Student: A leucine set between two prolines stands out in a loop near the N-terminus of this target, an acyl-CoA thioesterase from Pseudomonadota. The binder is a nanobody, numbered sequentially along its chain.

The target sequence is: MLDSEESNPLPQGELSLQFPASISDTNSYGDIFGGWLVKHMDTAAAVHAGRLAHGRIATVSISQVEFLSPVLVGTLLSFYTRTVETGKSSMKIAVEVWAQCPDGTEFRKITEGLLVLVAINDEGHIRPLPTVYQRLGR

The starting nanobody is: QVQLVESGGGLVQAGGSLRLSCAASGFTFPIIAMAWYRQAPGKEREWVAAILIKSGETKYADSVKGRFTISRDNAKNTVYLQMNSLKPEDTAVYYCYVMSRDVYWGQGTQVTVSA

How do they meet?

Tutor: The structures and outcomes we discuss are all computed predictions about the interface, not measurements. Your leucine is target L10, which lies against binder A33, A50 and Y97. Framework residues Y37 and W47 hold the surrounding loop, CDR2 meets the target's first few residues, and CDR3 reaches its strands at Q18 and Y80.

Student: What does R101D do in CDR3?

Tutor: That candidate is expected to be a weaker binder than the start. Binder R101 hydrogen-bonds to target Q18, and aspartate, shorter and oppositely charged, may be unable to replace it. The mutant has no reliable placement on the target, so that is only an inference.

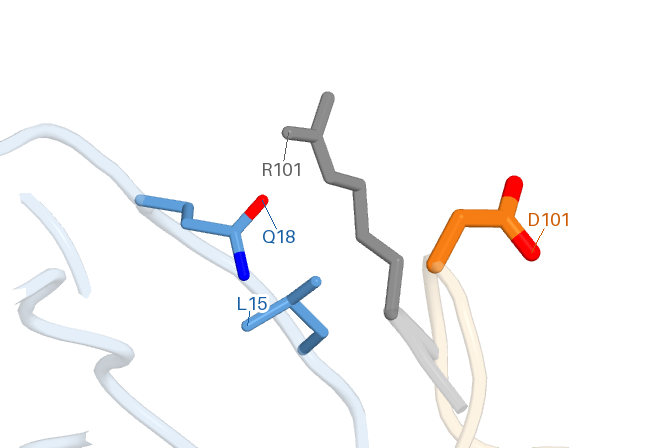
R101D is shown with the old side chain in gray, the new one in orange, and target L15 and Q18 in blue. Only one of the repeated predictions is pictured each time, with dashes for its possible hydrogen bonds; only those that persist from model to model count as bonds in the text.

Student: And K59I, in CDR2?

Tutor: The prediction is again a weaker binder. Binder K59 rests against target S4, and a branched, oily isoleucine may suit that polar neighbor less than a flexible lysine does. Where the isoleucine would sit is uncertain.

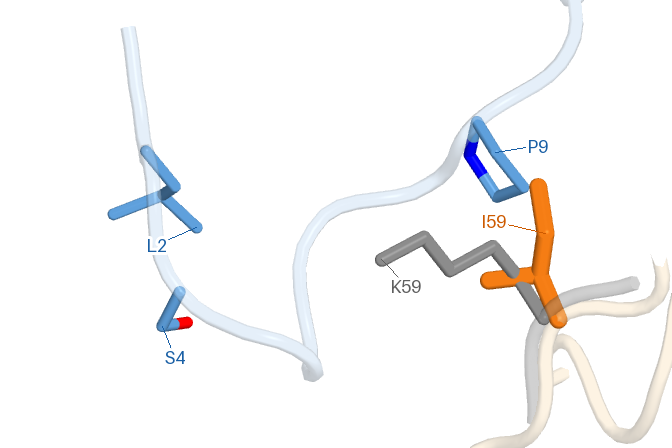
K59I appears with target L2, S4 and P9.

Student: How about K54F in the same loop?

Tutor: It is expected to bind more weakly than the start. Binder K54 donates a hydrogen bond to the backbone of target D103 and leans on T105. A phenyl ring cannot make that bond, a plausible cost, though the new complex is too uncertain to confirm it.

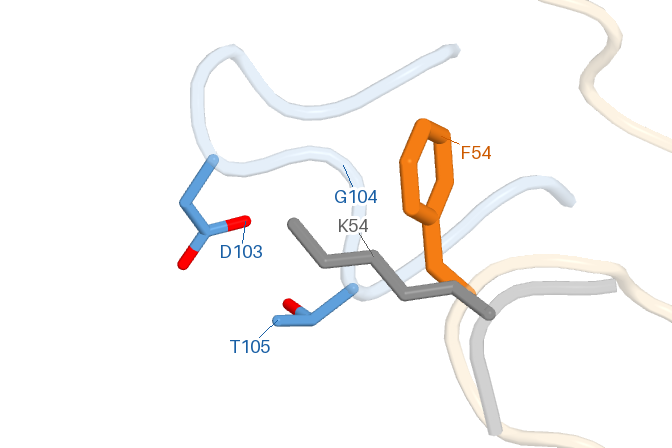
K54F is drawn beside target D103, G104 and T105.

Student: What happens when CDR2 and CDR3 change together, in T58V/R101Q?

Tutor: A weaker binder is expected, so the start remains the best design so far. Binder T58 only grazes target L2, while R101 has its bond to target Q18. Glutamine can form hydrogen bonds too, but neither new residue can be placed with confidence, and the two effects cannot be separated.

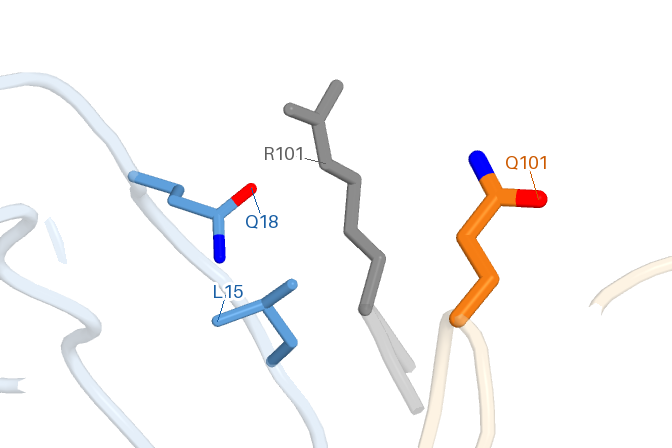
R101Q is shown near target L15 and Q18.

Student: What about L52R, in CDR2?

Tutor: This too is predicted to be a weaker binder. Binder L52 sits among target M1, L2 and F107, all hydrophobic. No dependable arrangement emerges with arginine, but a charge would probably be unwelcome in that greasy patch.

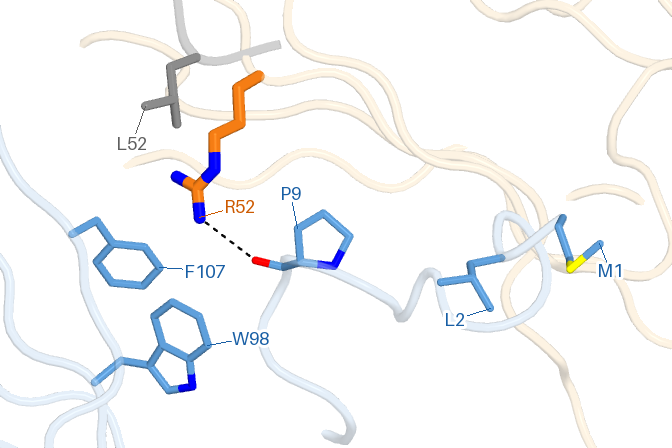
L52R appears with target M1, L2, P9, W98 and F107.

Student: And A50V/Y97Q, in CDR2 and CDR3?

Tutor: The pair is expected to make a weaker binder than the start. Both original residues touch target L10, and Y97 also hydrogen-bonds to the backbone of target P11. Valine might crowd the leucine, or glutamine might cover it less well than a ring. Without a trustworthy structure or separate mutations, neither can take the blame.

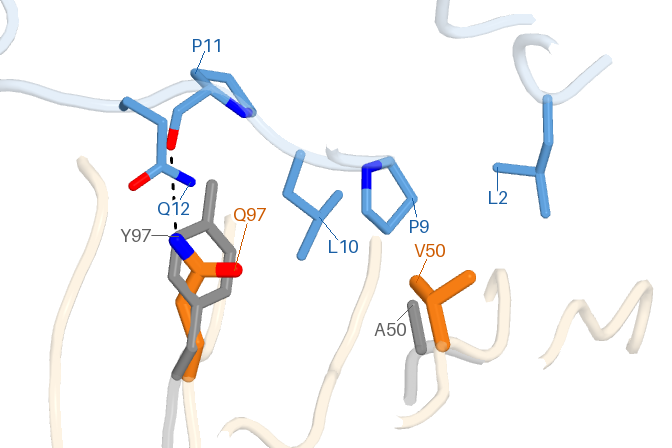
A50V/Y97Q is drawn with target L2, P9, L10, P11 and Q12.

Student: How does R101G fare?

Tutor: It is expected to be a much stronger binder, and it becomes the best design so far. The arginine's bond to target Q18 goes, and the glycine backbone hydrogen-bonds to target Y80 instead. Binder A50 also loses contact with target L10. Glycine has no side chain and allows unusual backbone angles, so it may let CDR3 settle against the strands in a way that arginine, aspartate and glutamine do not.

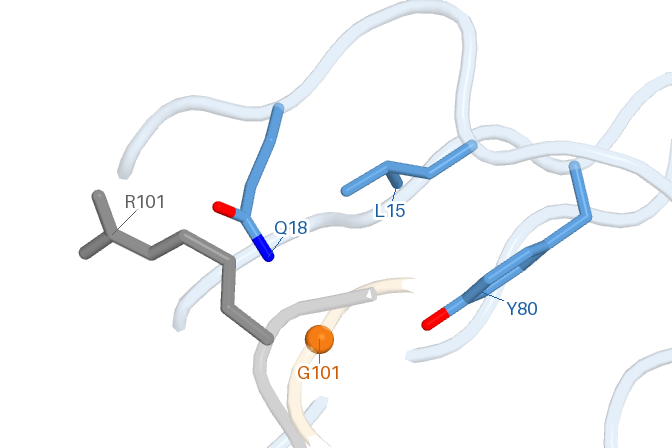
R101G is shown with target L15, Q18 and Y80.

Student: With G101 carried forward, what does Y97I do?

Tutor: A much weaker binder is predicted. Isoleucine is hydrophobic, but it has neither the flat ring that tyrosine offers target L10 nor a hydroxyl for the backbone of target P11. Those are likely costs, although its own contacts remain unresolved.

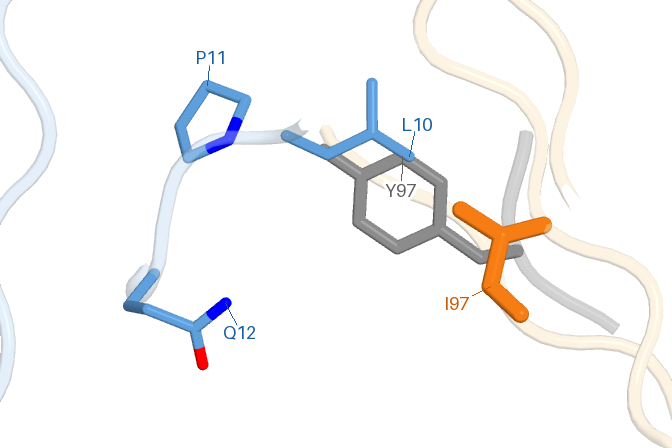
Y97I appears beside target L10, P11 and Q12.

Student: What about D102P, next to the glycine?

Tutor: This candidate is expected to be a stronger binder, making R101G/D102P the best design so far. Binder D102 hydrogen-bonds to the backbone of target L15, whereas proline nestles against that leucine. Its nonpolar ring suits such a partner and may also steady the loop, apparently outweighing the lost bond.

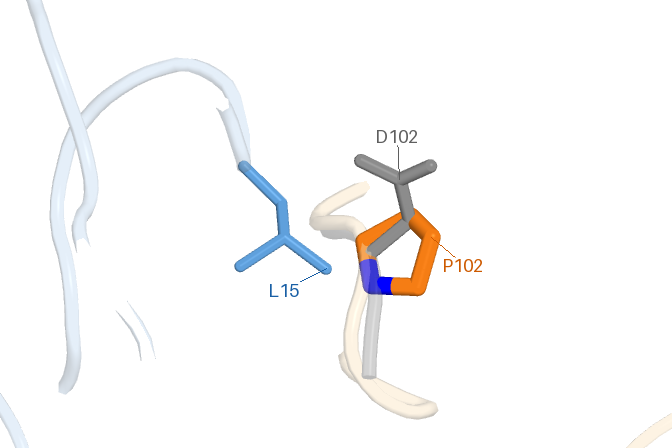
D102P is drawn with target L15.

Student: And G101H on that design?

Tutor: Predicted binding is much weaker, so glycine stays. Binder G101 has its backbone bond to target Y80, while the histidine version cannot be reliably positioned. A bulky ring may prevent the close approach or the turn that glycine allows, consistent with the other residues tried here.

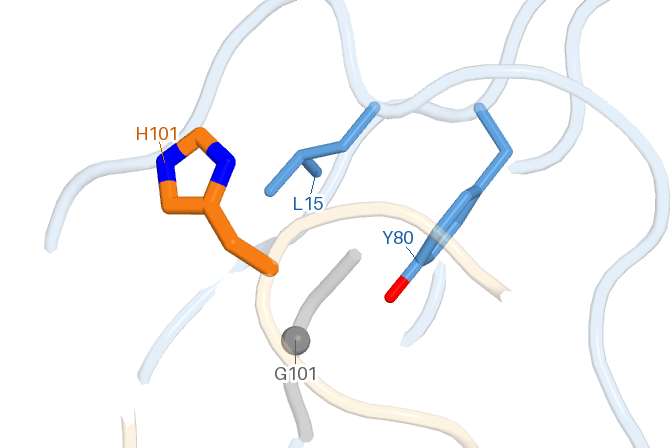
G101H is shown near target L15 and Y80.

Student: How does Y97L compare with the best design so far?

Tutor: It is expected to be a far weaker binder. Leucine only brushes target L10, where tyrosine makes firm contact, and the bond to the backbone of target P11 disappears. Binder Y37 also stops packing against target Q12, which suggests that Y97 helps seat the surrounding loop.

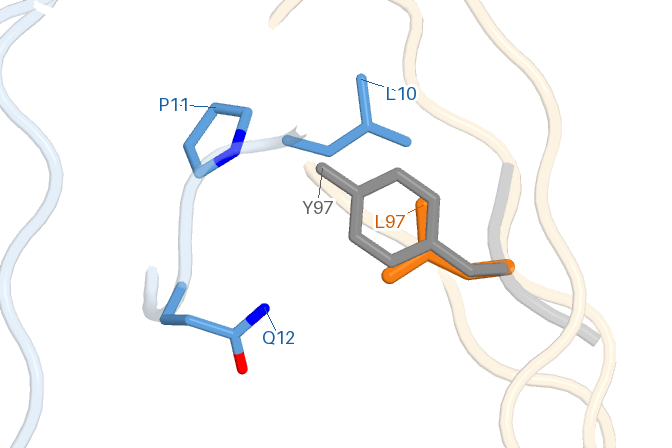
Y97L appears with target L10, P11 and Q12.

Student: What comes of M99L/V103I, both in CDR3?

Tutor: Together they are expected to give a stronger binder, and both join the best design so far. Binder L99 keeps methionine's contacts with target P11 and F107 and adds Y80. Binder I103 keeps valine's contact with target Y80 and also reaches P11 and Q12. Elsewhere, binder I32 gains contact with target Q100. The pair seems to fill the space between the target's loop and strands more fully, though neither mutation can be credited alone.

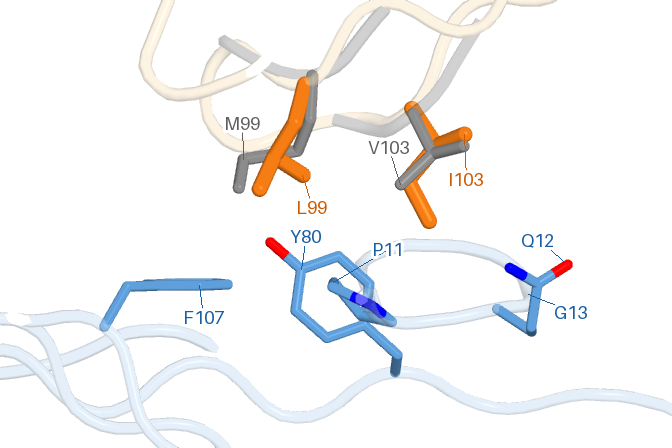
M99L/V103I is drawn with target P11, Q12, G13, Y80 and F107.

Student: And Y97R on top of those?

Tutor: The expectation is a much weaker binder. Arginine can donate hydrogen bonds, as tyrosine does to the backbone of target P11, but it would bring a flexible, charged side chain next to target L10. That mismatch is an inference, since no credible binding geometry emerges.

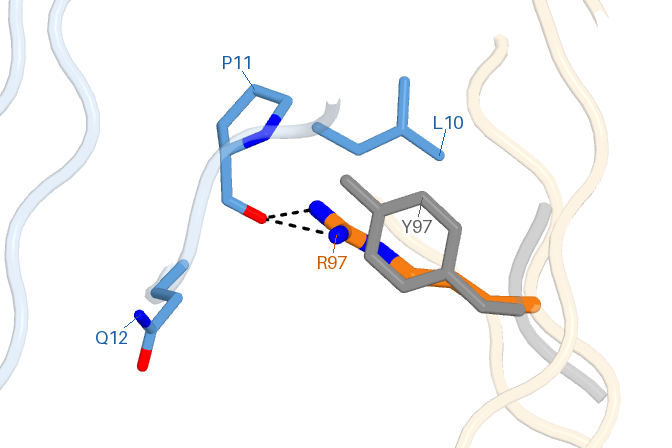
Y97R is shown beside target L10, P11 and Q12.

Student: What about E57D/Y97N, in CDR2 and CDR3?

Tutor: That candidate is also expected to bind far more weakly. Binder E57 lies against target M1 and L2 and hydrogen-bonds to the L2 backbone, while Y97 engages target L10 and P11. Neither replacement keeps a consistent hold on the target. The nanobody shifts, and its Y37 loses both its hydrogen bond and its packing with target Q12. Both new side chains may simply be too short, but their shares of the loss are unknown.

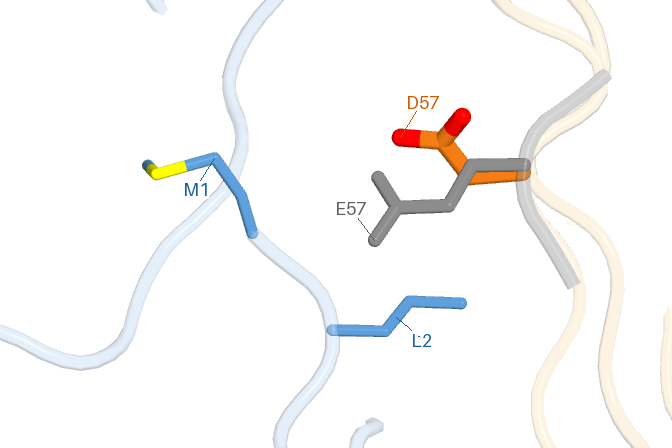
E57D appears with target M1 and L2.

Student: What does L52I do in CDR2?

Tutor: It is expected to bind about equally well, and L52 is retained. In the best design so far, that leucine contacts target M1 and L2, whereas isoleucine merely skims target G104 and T105. The contacts do not explain why this exchange makes so little difference.

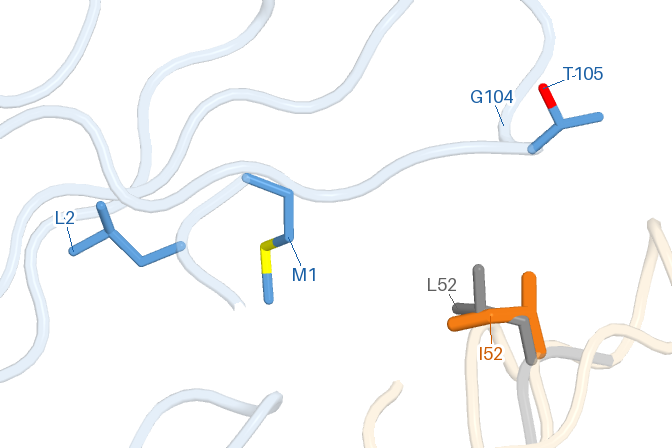
L52I is drawn with target M1, L2, G104 and T105.

Student: Which design is best overall?

Tutor: The one carrying M99L/R101G/D102P/V103I, all in CDR3. It is expected to be a much stronger binder than the start, and its interface is predicted with confidence.

Its sequence is: QVQLVESGGGLVQAGGSLRLSCAASGFTFPIIAMAWYRQAPGKEREWVAAILIKSGETKYADSVKGRFTISRDNAKNTVYLQMNSLKPEDTAVYYCYVLSGPIYWGQGTQVTVSA

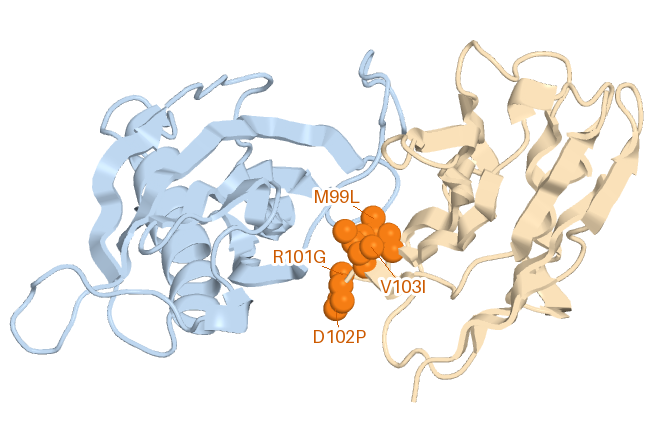
The whole final complex shows the target in pale blue and the binder in pale orange, with side chains that differ from the start as orange spheres.

Student: So what does this target want from a binder?

Tutor: The predictions favor aromatic residues along the target loop from S7 to Q12. Binder Y97 is the clearest case, combining packing against target L10 with a hydrogen bond to the P11 backbone. Binder Y37 and W47 line that loop too, although no candidate tests them.

Toward the strands, they favor a close-fitting, largely nonpolar CDR3: glycine at 101 for a backbone bond to target Y80, proline at 102 against target L15, and leucine at 99 with isoleucine at 103 spanning target P11 and Y80. In CDR2, they favor an aliphatic residue at 52 and keeping K54, K59 and, less certainly, E57.

They argue against replacing Y97 with aliphatic, amide or charged residues, putting a side chain back at 101, placing arginine at 52, or swapping those CDR2 lysines for hydrophobic residues.